The starting design is an antibody Fv that sits across a largely helical face of its target, a DUF4286 domain-containing protein from Flavobacteriaceae. The structures and every change in binding described here are computed, with no confirmation by measurement.

Target: MIIYNITMNIDESIHIEWLEWIKEYVQQILATNLFAKVVLIKVLVDEDMSGITYSVQYYVNSKLDLEVFQNKYYADFQSIALKRFGDKMLIFSTELELIEEFKFIKSQ

Starting design: VH: QVQLQQSGPDVVRPGVSVKISCKGSGYTFTDYYMHWVKQSHAKSLEWIGVIYPSDGEIKYNQKFKGKAAITVDKSSSTAYLELARLTSEDSAIYYCASGLFKYYMRYWGQGTSVTVSS VL: DIVLTQSPATLSVTPGDSVSLSCRASQTVNGFLHWYQQKSHESPRLLIKYTNVLMSGIPSRFSGSGSGTDFTLSINSVETEDFGMYFCQQGYGEQSTFGAGTKLELK

Predicted starting complex, target first:
Amino acid sequence: MIIYNITMNIDESIHIEWLEWIKEYVQQILATNLFAKVVLIKVLVDEDMSGITYSVQYYVNSKLDLEVFQNKYYADFQSIALKRFGDKMLIFSTELELIEEFKFIKSQ
Amino acid sequence: QVQLQQSGPDVVRPGVSVKISCKGSGYTFTDYYMHWVKQSHAKSLEWIGVIYPSDGEIKYNQKFKGKAAITVDKSSSTAYLELARLTSEDSAIYYCASGLFKYYMRYWGQGTSVTVSS
Amino acid sequence: DIVLTQSPATLSVTPGDSVSLSCRASQTVNGFLHWYQQKSHESPRLLIKYTNVLMSGIPSRFSGSGSGTDFTLSINSVETEDFGMYFCQQGYGEQSTFGAGTKLELK
């Protein structure tokens, strides 16, 4: 399982609008049928920082499927985001591999 | 409340042109894609094209190239559809429709009837 | 162009029946398949986007399913207000296209 992690720093002036937008944006990416799920995460910080930071994590079964997305769809979806928000949204991506998930099992 | 208000019905002679307006309100006009859709008397729907008002980028259905011209006036939050060299085949209801993304049509105008009569 | 074929052309039902409307694409549209309702003398209304995402304000008796080329709109326990035309639309291709529609009518 590969996690395509997109870190986004959002200017305060567009924050409410961006939250509505991102929920629609991820649905069209899921409609490509390349990703198993997407998780929208707010990055919590201890100090006052410029803007608000989110992690949008796209779960994909293989590196090959991620490469299909990057080659066929990424430019269009990036263009959509840039047209709407321009430089008020900063983006950084990281490719992560899920090695193992550990769960705490609570007894009754 | 999002509203798309279209211009009233037109009855025209063959060979002339018509220009239909669609005024958007209740949202930021430049942030939404604007589509035009034709509905003929057989109730079939045909996509004419889409414009992004912020930058003026347009895509047309190849069937309507040379027939339809889509424009916007950002200052009045109004989109326009111009239909050229009208024939009886152009008699239909024309809708404007908007969406946050270009893949679907969230909000629809009330429709504008165009009748080409000799 | 991607052709969308809707079947049946007409579906006659009694209120309370559960029904399924079919939309088949001539080539894959992935999940970019959307459903609209149009009642007499009204504009189309978006019911479902991206195959299965129900729009706000649409009753939960409506649902969508399918993938790739074969799609279904399901109405669980049809109500009298549901009669009208139903269209599928794809936004995957360079040019968006609509199906010819299914008329849902009282038996």

Numbering is sequential along each chain; binder residues are marked VH or VL, and unmarked ones are the target's. VH CDR3 lays hydrophobic side chains against Trp21, Tyr25, Gln28, Phe77 and Ile80. Acidic VH residues pair with Lys83 and Arg84, while the VL loops cover Gln27, Ala31, Thr32 and Tyr73. Each round mutates the working design, the best so far, and only improvements are carried forward.

Round 1 combines VH F101V and VL G31I. The phenylalanine lies against Trp21, Glu24, Tyr25, Gln28 and Ile80, and the glycine shares a backbone hydrogen bond with Ala31. The predicted interface is far worse than the starting one. No reliable pose emerges, so I can only suspect that valine is too small or that isoleucine crowds a close backbone approach.

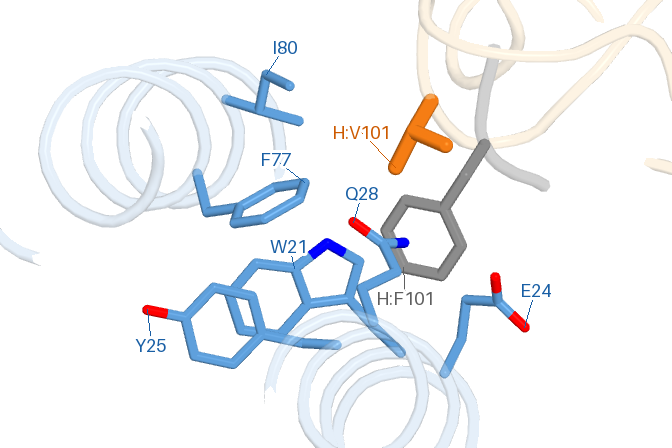
VH F101V beside Trp21, Tyr25 and Ile80, with the old side chain gray, the new one orange and target residues blue. In every panel, a dashed line is a polar contact in that particular model; the text counts only contacts that most of the models share.

Round 2 makes VH D31G and VH Y33N. The aspartate forms a salt bridge with Arg84, though close to Glu17, and the tyrosine grazes Ile80 and Lys83. The Fv is now expected to bind less tightly. Glycine offers Arg84 only a backbone hydrogen bond and asparagine makes no lasting contact, so the losses probably outweigh any relief of repulsion from Glu17.

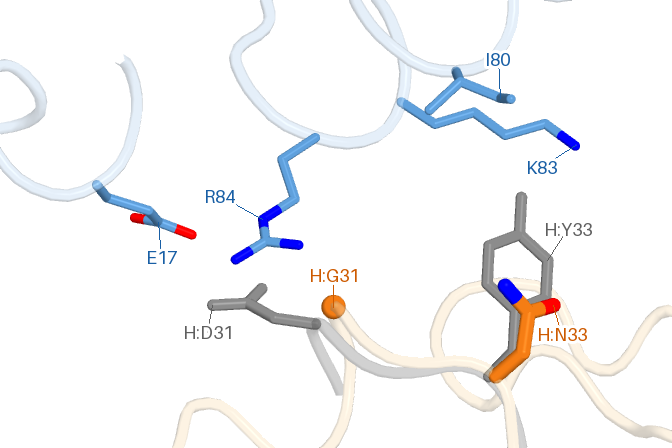
VH D31G and VH Y33N with Glu17, Ile80, Lys83 and Arg84.

Round 3 brings VH Y103F, at a ring touching Gln28, Phe77 and Ile80, and VL V53I, at a valine just reaching Gln27. Predicted affinity rises, and both mutations stay. Phenylalanine keeps the same partners, isoleucine rests against Gln27, and VH Lys102 gains a salt bridge to Asp76. Shedding a hydroxyl near nonpolar residues may help, as may the longer reach to Gln27.

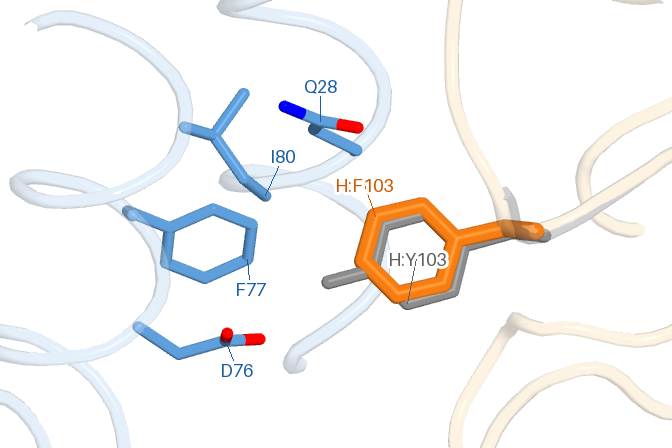
VH Y103F with Gln28, Asp76, Phe77 and Ile80.

Round 4 pairs VH F101N, at the ring spanning Trp21 to Ile80, with VL I53L, against Gln27. The modelled interface is worse than the working design's. Asparagine hydrogen-bonds to Glu24 and touches Gln28 but abandons the hydrophobic partners, while VH Leu100 loses its packing and the Asp76 bridge opens. Leucine still meets Gln27, making the missing ring the likelier cause.

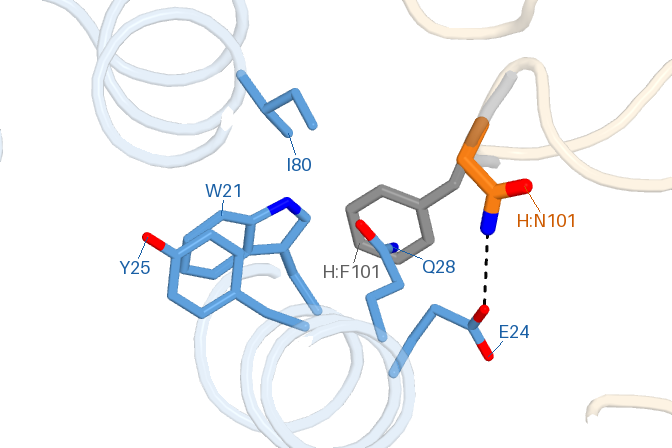
VH F101N with Trp21, Glu24, Tyr25, Gln28 and Ile80.

Round 5 tries VH Y52Q and VL I53T, replacing side chains that rest on Lys83 and Gln27, respectively. Binding is expected to be much looser. Glutamine finds no steady partner, threonine only brushes Gln27, and VH CDR3 lets go of Ile80 and Asp76. These flanking contacts may help seat the central loop.

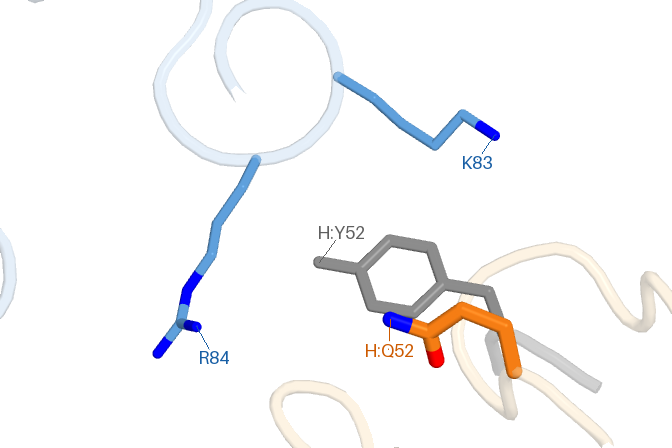
VH Y52Q with Lys83 and Arg84.

Round 6 introduces VH L100D, VH F101E and VL F32L. Both VH residues touch Trp21 and Glu24, and the VL ring covers Gln28, Ala31 and Thr32. Computed affinity drops sharply. There is no trustworthy pose, but two carboxylates on a hydrophobic patch beside Glu24 would plausibly be costly.

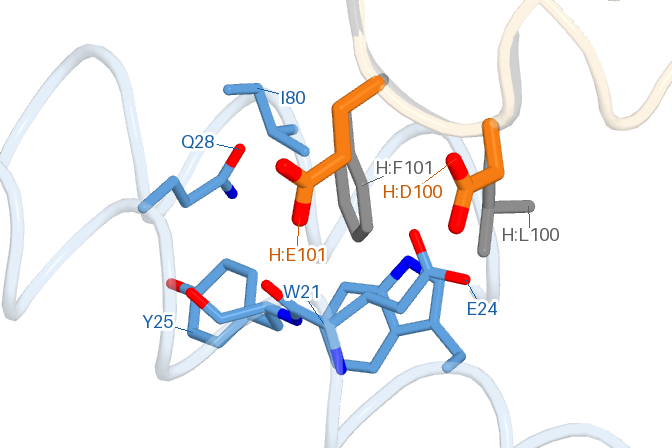
VH L100D and VH F101E laid onto the working design's pose, near Trp21, Glu24 and Tyr25.

Round 7 makes VH F101Y at the central ring, VH K102H at the Asp76 bridge, and VL N30H, where asparagine touches Thr32 and hydrogen-bonds to Tyr73. The predicted interface is far poorer. The Fv cannot be placed with confidence, so contacts cannot say whether the added hydroxyl or either histidine is responsible.

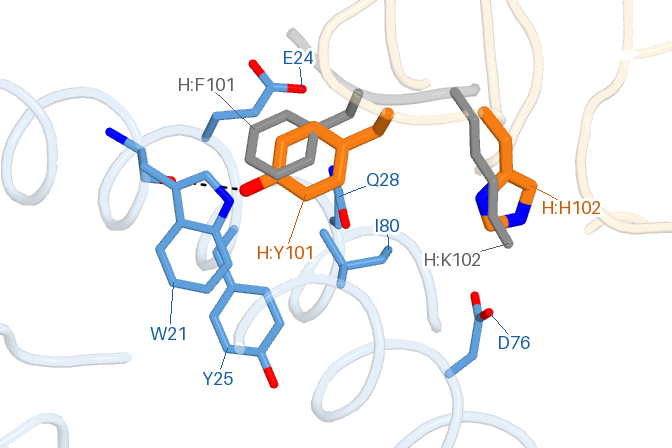
VH F101Y and VH K102H with Trp21, Tyr25, Asp76 and Ile80.

Round 8 replaces two tyrosines: VH Y52E, against Lys83, and VL Y50S, over Gln27, Gln28 and Ala31. This variant is expected to hold the target less tightly. Glutamate forms a salt bridge with Lys83 and serine hydrogen-bonds to Gln28, while VL Tyr92 loses its bond to Tyr73. The new polar links apparently do not repay the lost aromatic packing.

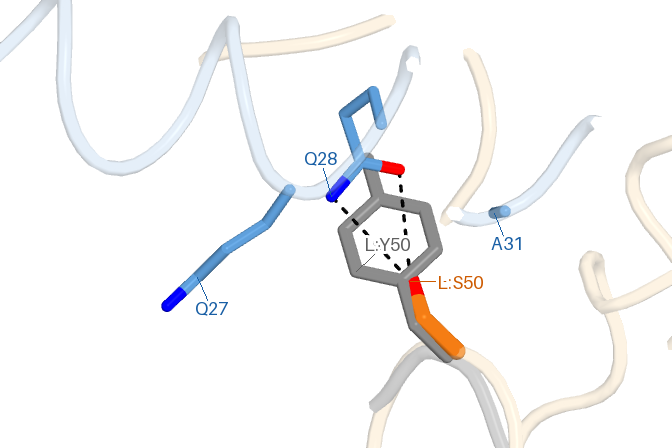
VL Y50S with Gln27, Gln28 and Ala31.

Round 9 applies VH F101L and VH F103L to the rings that together cover Trp21, Tyr25, Phe77 and Ile80. Predicted affinity falls steeply. The leucines reach none of those four, and contacts with Asp76 and Tyr73 are lost elsewhere. Hydrophobicity alone seems insufficient without a ring's length and flat face.

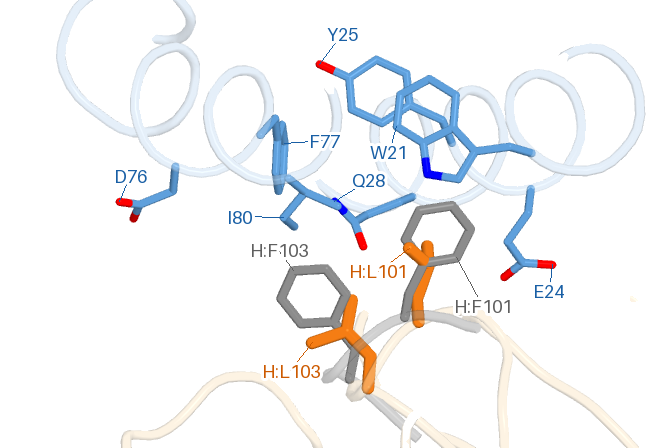
VH F101L and VH F103L with Trp21, Tyr25, Phe77 and Ile80.

Round 10 combines VH D55G, at a salt bridge to Lys83, VL F32I, over Gln28, Ala31 and Thr32, and VL Y92F, at a tyrosine hydrogen-bonded to Lys72 and Tyr73. The computed interface is much worse. No dependable pose is available to explain it, though removing a charge, a ring and a hydroxyl could loosen three anchors at once.

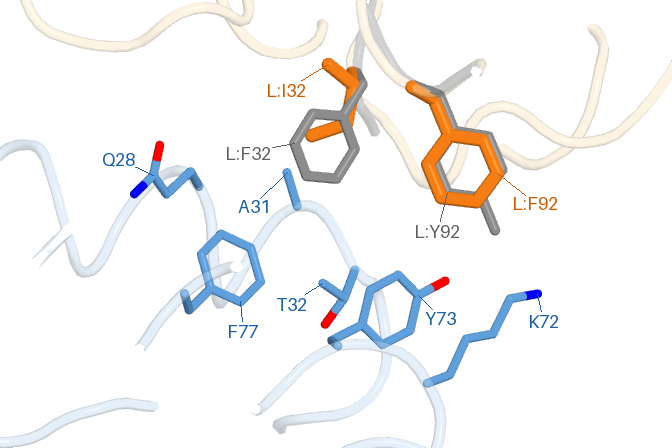
VL F32I and VL Y92F laid onto the working design's pose, near Gln28, Thr32, Lys72 and Tyr73.

Round 11 tries VH D55S and VL I53N, at residues contacting Lys83 and Gln27, respectively. The Fv is predicted to bind far more weakly. Asparagine still meets Gln27, but serine hardly reaches Lys83, VH Tyr52 and VH Glu57 lose that lysine, and VH Phe101 leaves Ile80. I suspect the aspartate organizes the cluster around Lys83.

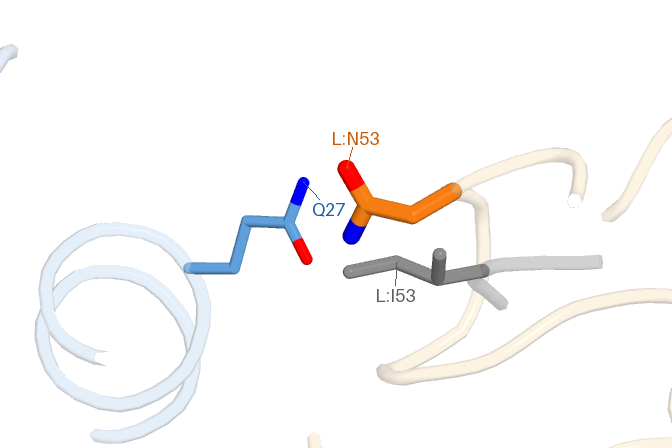
VL I53N with Gln27.

Round 12 makes VH Y52R, against Lys83, VH L100F, against Trp21 and Glu24, and VL Y92N, at the bonds to Lys72 and Tyr73. Modelled affinity is sharply down. Phenylalanine adds contact with Arg84, but arginine puts a positive charge beside Lys83, asparagine disengages, and VH Phe103 leaves Phe77 and Ile80. Repulsion and lost packing probably both contribute.

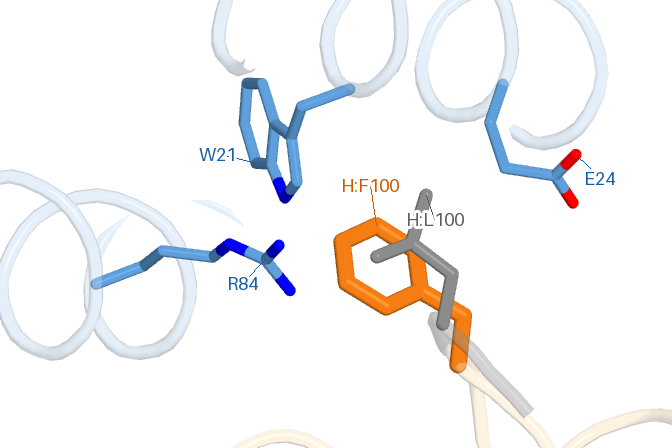
VH L100F with Trp21, Glu24 and Arg84.

Round 13 brings VH D55E, VH Y104G and VL N30H, whose original side chains bond to Lys83, Glu24 and Tyr73, respectively. The predicted interface is far worse. Glutamate keeps the salt bridge, but both hydrogen bonds go, and VH Tyr52 and VH Glu57 again lose Lys83. The longer acid may disturb that cluster, compounding the missing bonds.

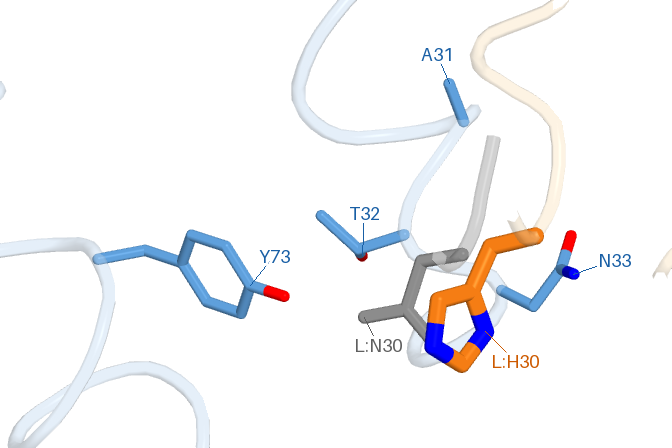
VL N30H with Ala31, Thr32, Asn33 and Tyr73.

Round 14 combines VH E57D, at another salt bridge to Lys83, with VH G99A and VL M55E, neither in steady contact with the target. Binding is expected to tighten, and all three join the working design. Aspartate retains the bridge and the other two stay off the target, while VH Leu100 loses Glu24 and VL Lys49 loses Gln27. These contacts do not explain the gain; alanine might stiffen VH CDR3.

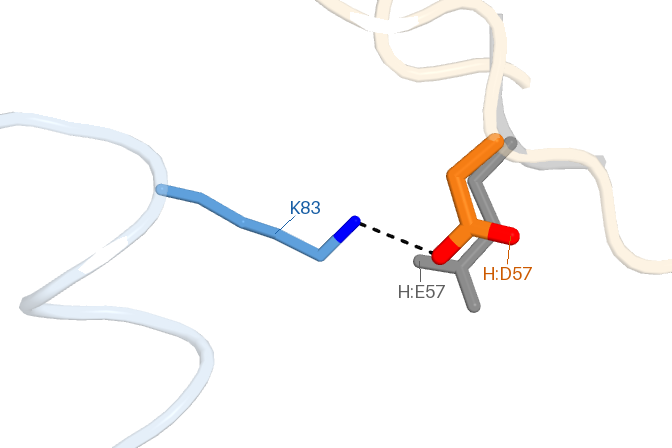
VH E57D with Lys83.

Round 15 applies VH D31G and VH D57M to the partners of Arg84 and Lys83, and VL Y92W to the tyrosine bonding Lys72 and Tyr73. Predicted affinity goes down. Glycine keeps only a backbone bond to Arg84, methionine disengages, and tryptophan rests on Tyr73 without hydrogen bonds. VH Phe103 also leaves Phe77 and Ile80, which probably adds to the cost of the lost polar links.

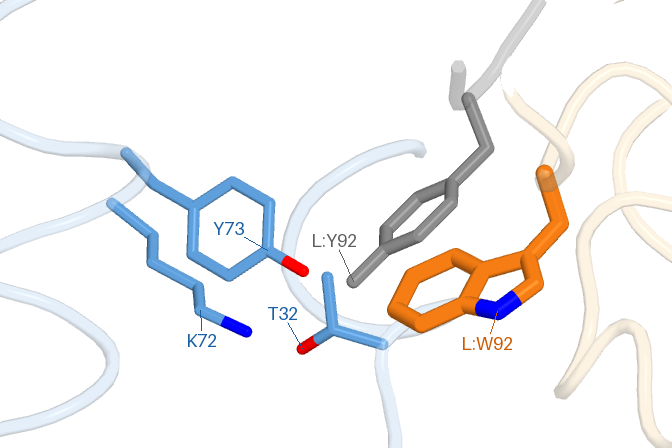
VL Y92W with Thr32, Lys72 and Tyr73.

The best design overall comes from round 14 and is predicted to bind better than the start. It carries VH E57D, VH G99A, VH Y103F, VL V53I and VL M55E.

Final design: VH: QVQLQQSGPDVVRPGVSVKISCKGSGYTFTDYYMHWVKQSHAKSLEWIGVIYPSDGDIKYNQKFKGKAAITVDKSSSTAYLELARLTSEDSAIYYCASALFKFYMRYWGQGTSVTVSS VL: DIVLTQSPATLSVTPGDSVSLSCRASQTVNGFLHWYQQKSHESPRLLIKYTNILESGIPSRFSGSGSGTDFTLSINSVETEDFGMYFCQQGYGEQSTFGAGTKLELK

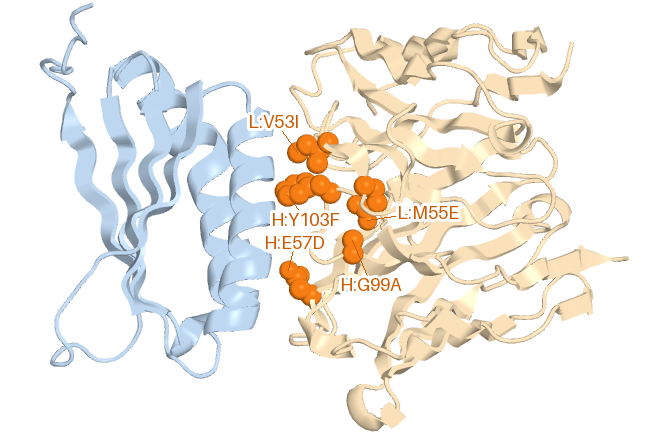
The final complex, with the target pale blue, the binder pale orange and the side chains that differ from the start as orange spheres.

For this target, the predictions favor an aromatic center: VH Phe101 and VH Phe103 over Trp21, Tyr25, Phe77 and Ile80, with VH Leu100 alongside and VL Phe32 and VL Tyr50 around Gln28. They favor short acids at VH 31, 55 and 57 facing Arg84 and Lys83, VH Tyr52 against Lys83, VH Lys102 opposite Asp76, and VL Ile53 on Gln27. Hydrogen bonds from VH Tyr104, VL Asn30, VL Tyr92 and the VL Gly31 backbone complete the rim. Because mutations always came in groups, each single preference is an inference. On that evidence, avoid shrinking the contacting rings, putting like charges beside Glu24 or Lys83, and stripping away the polar anchors.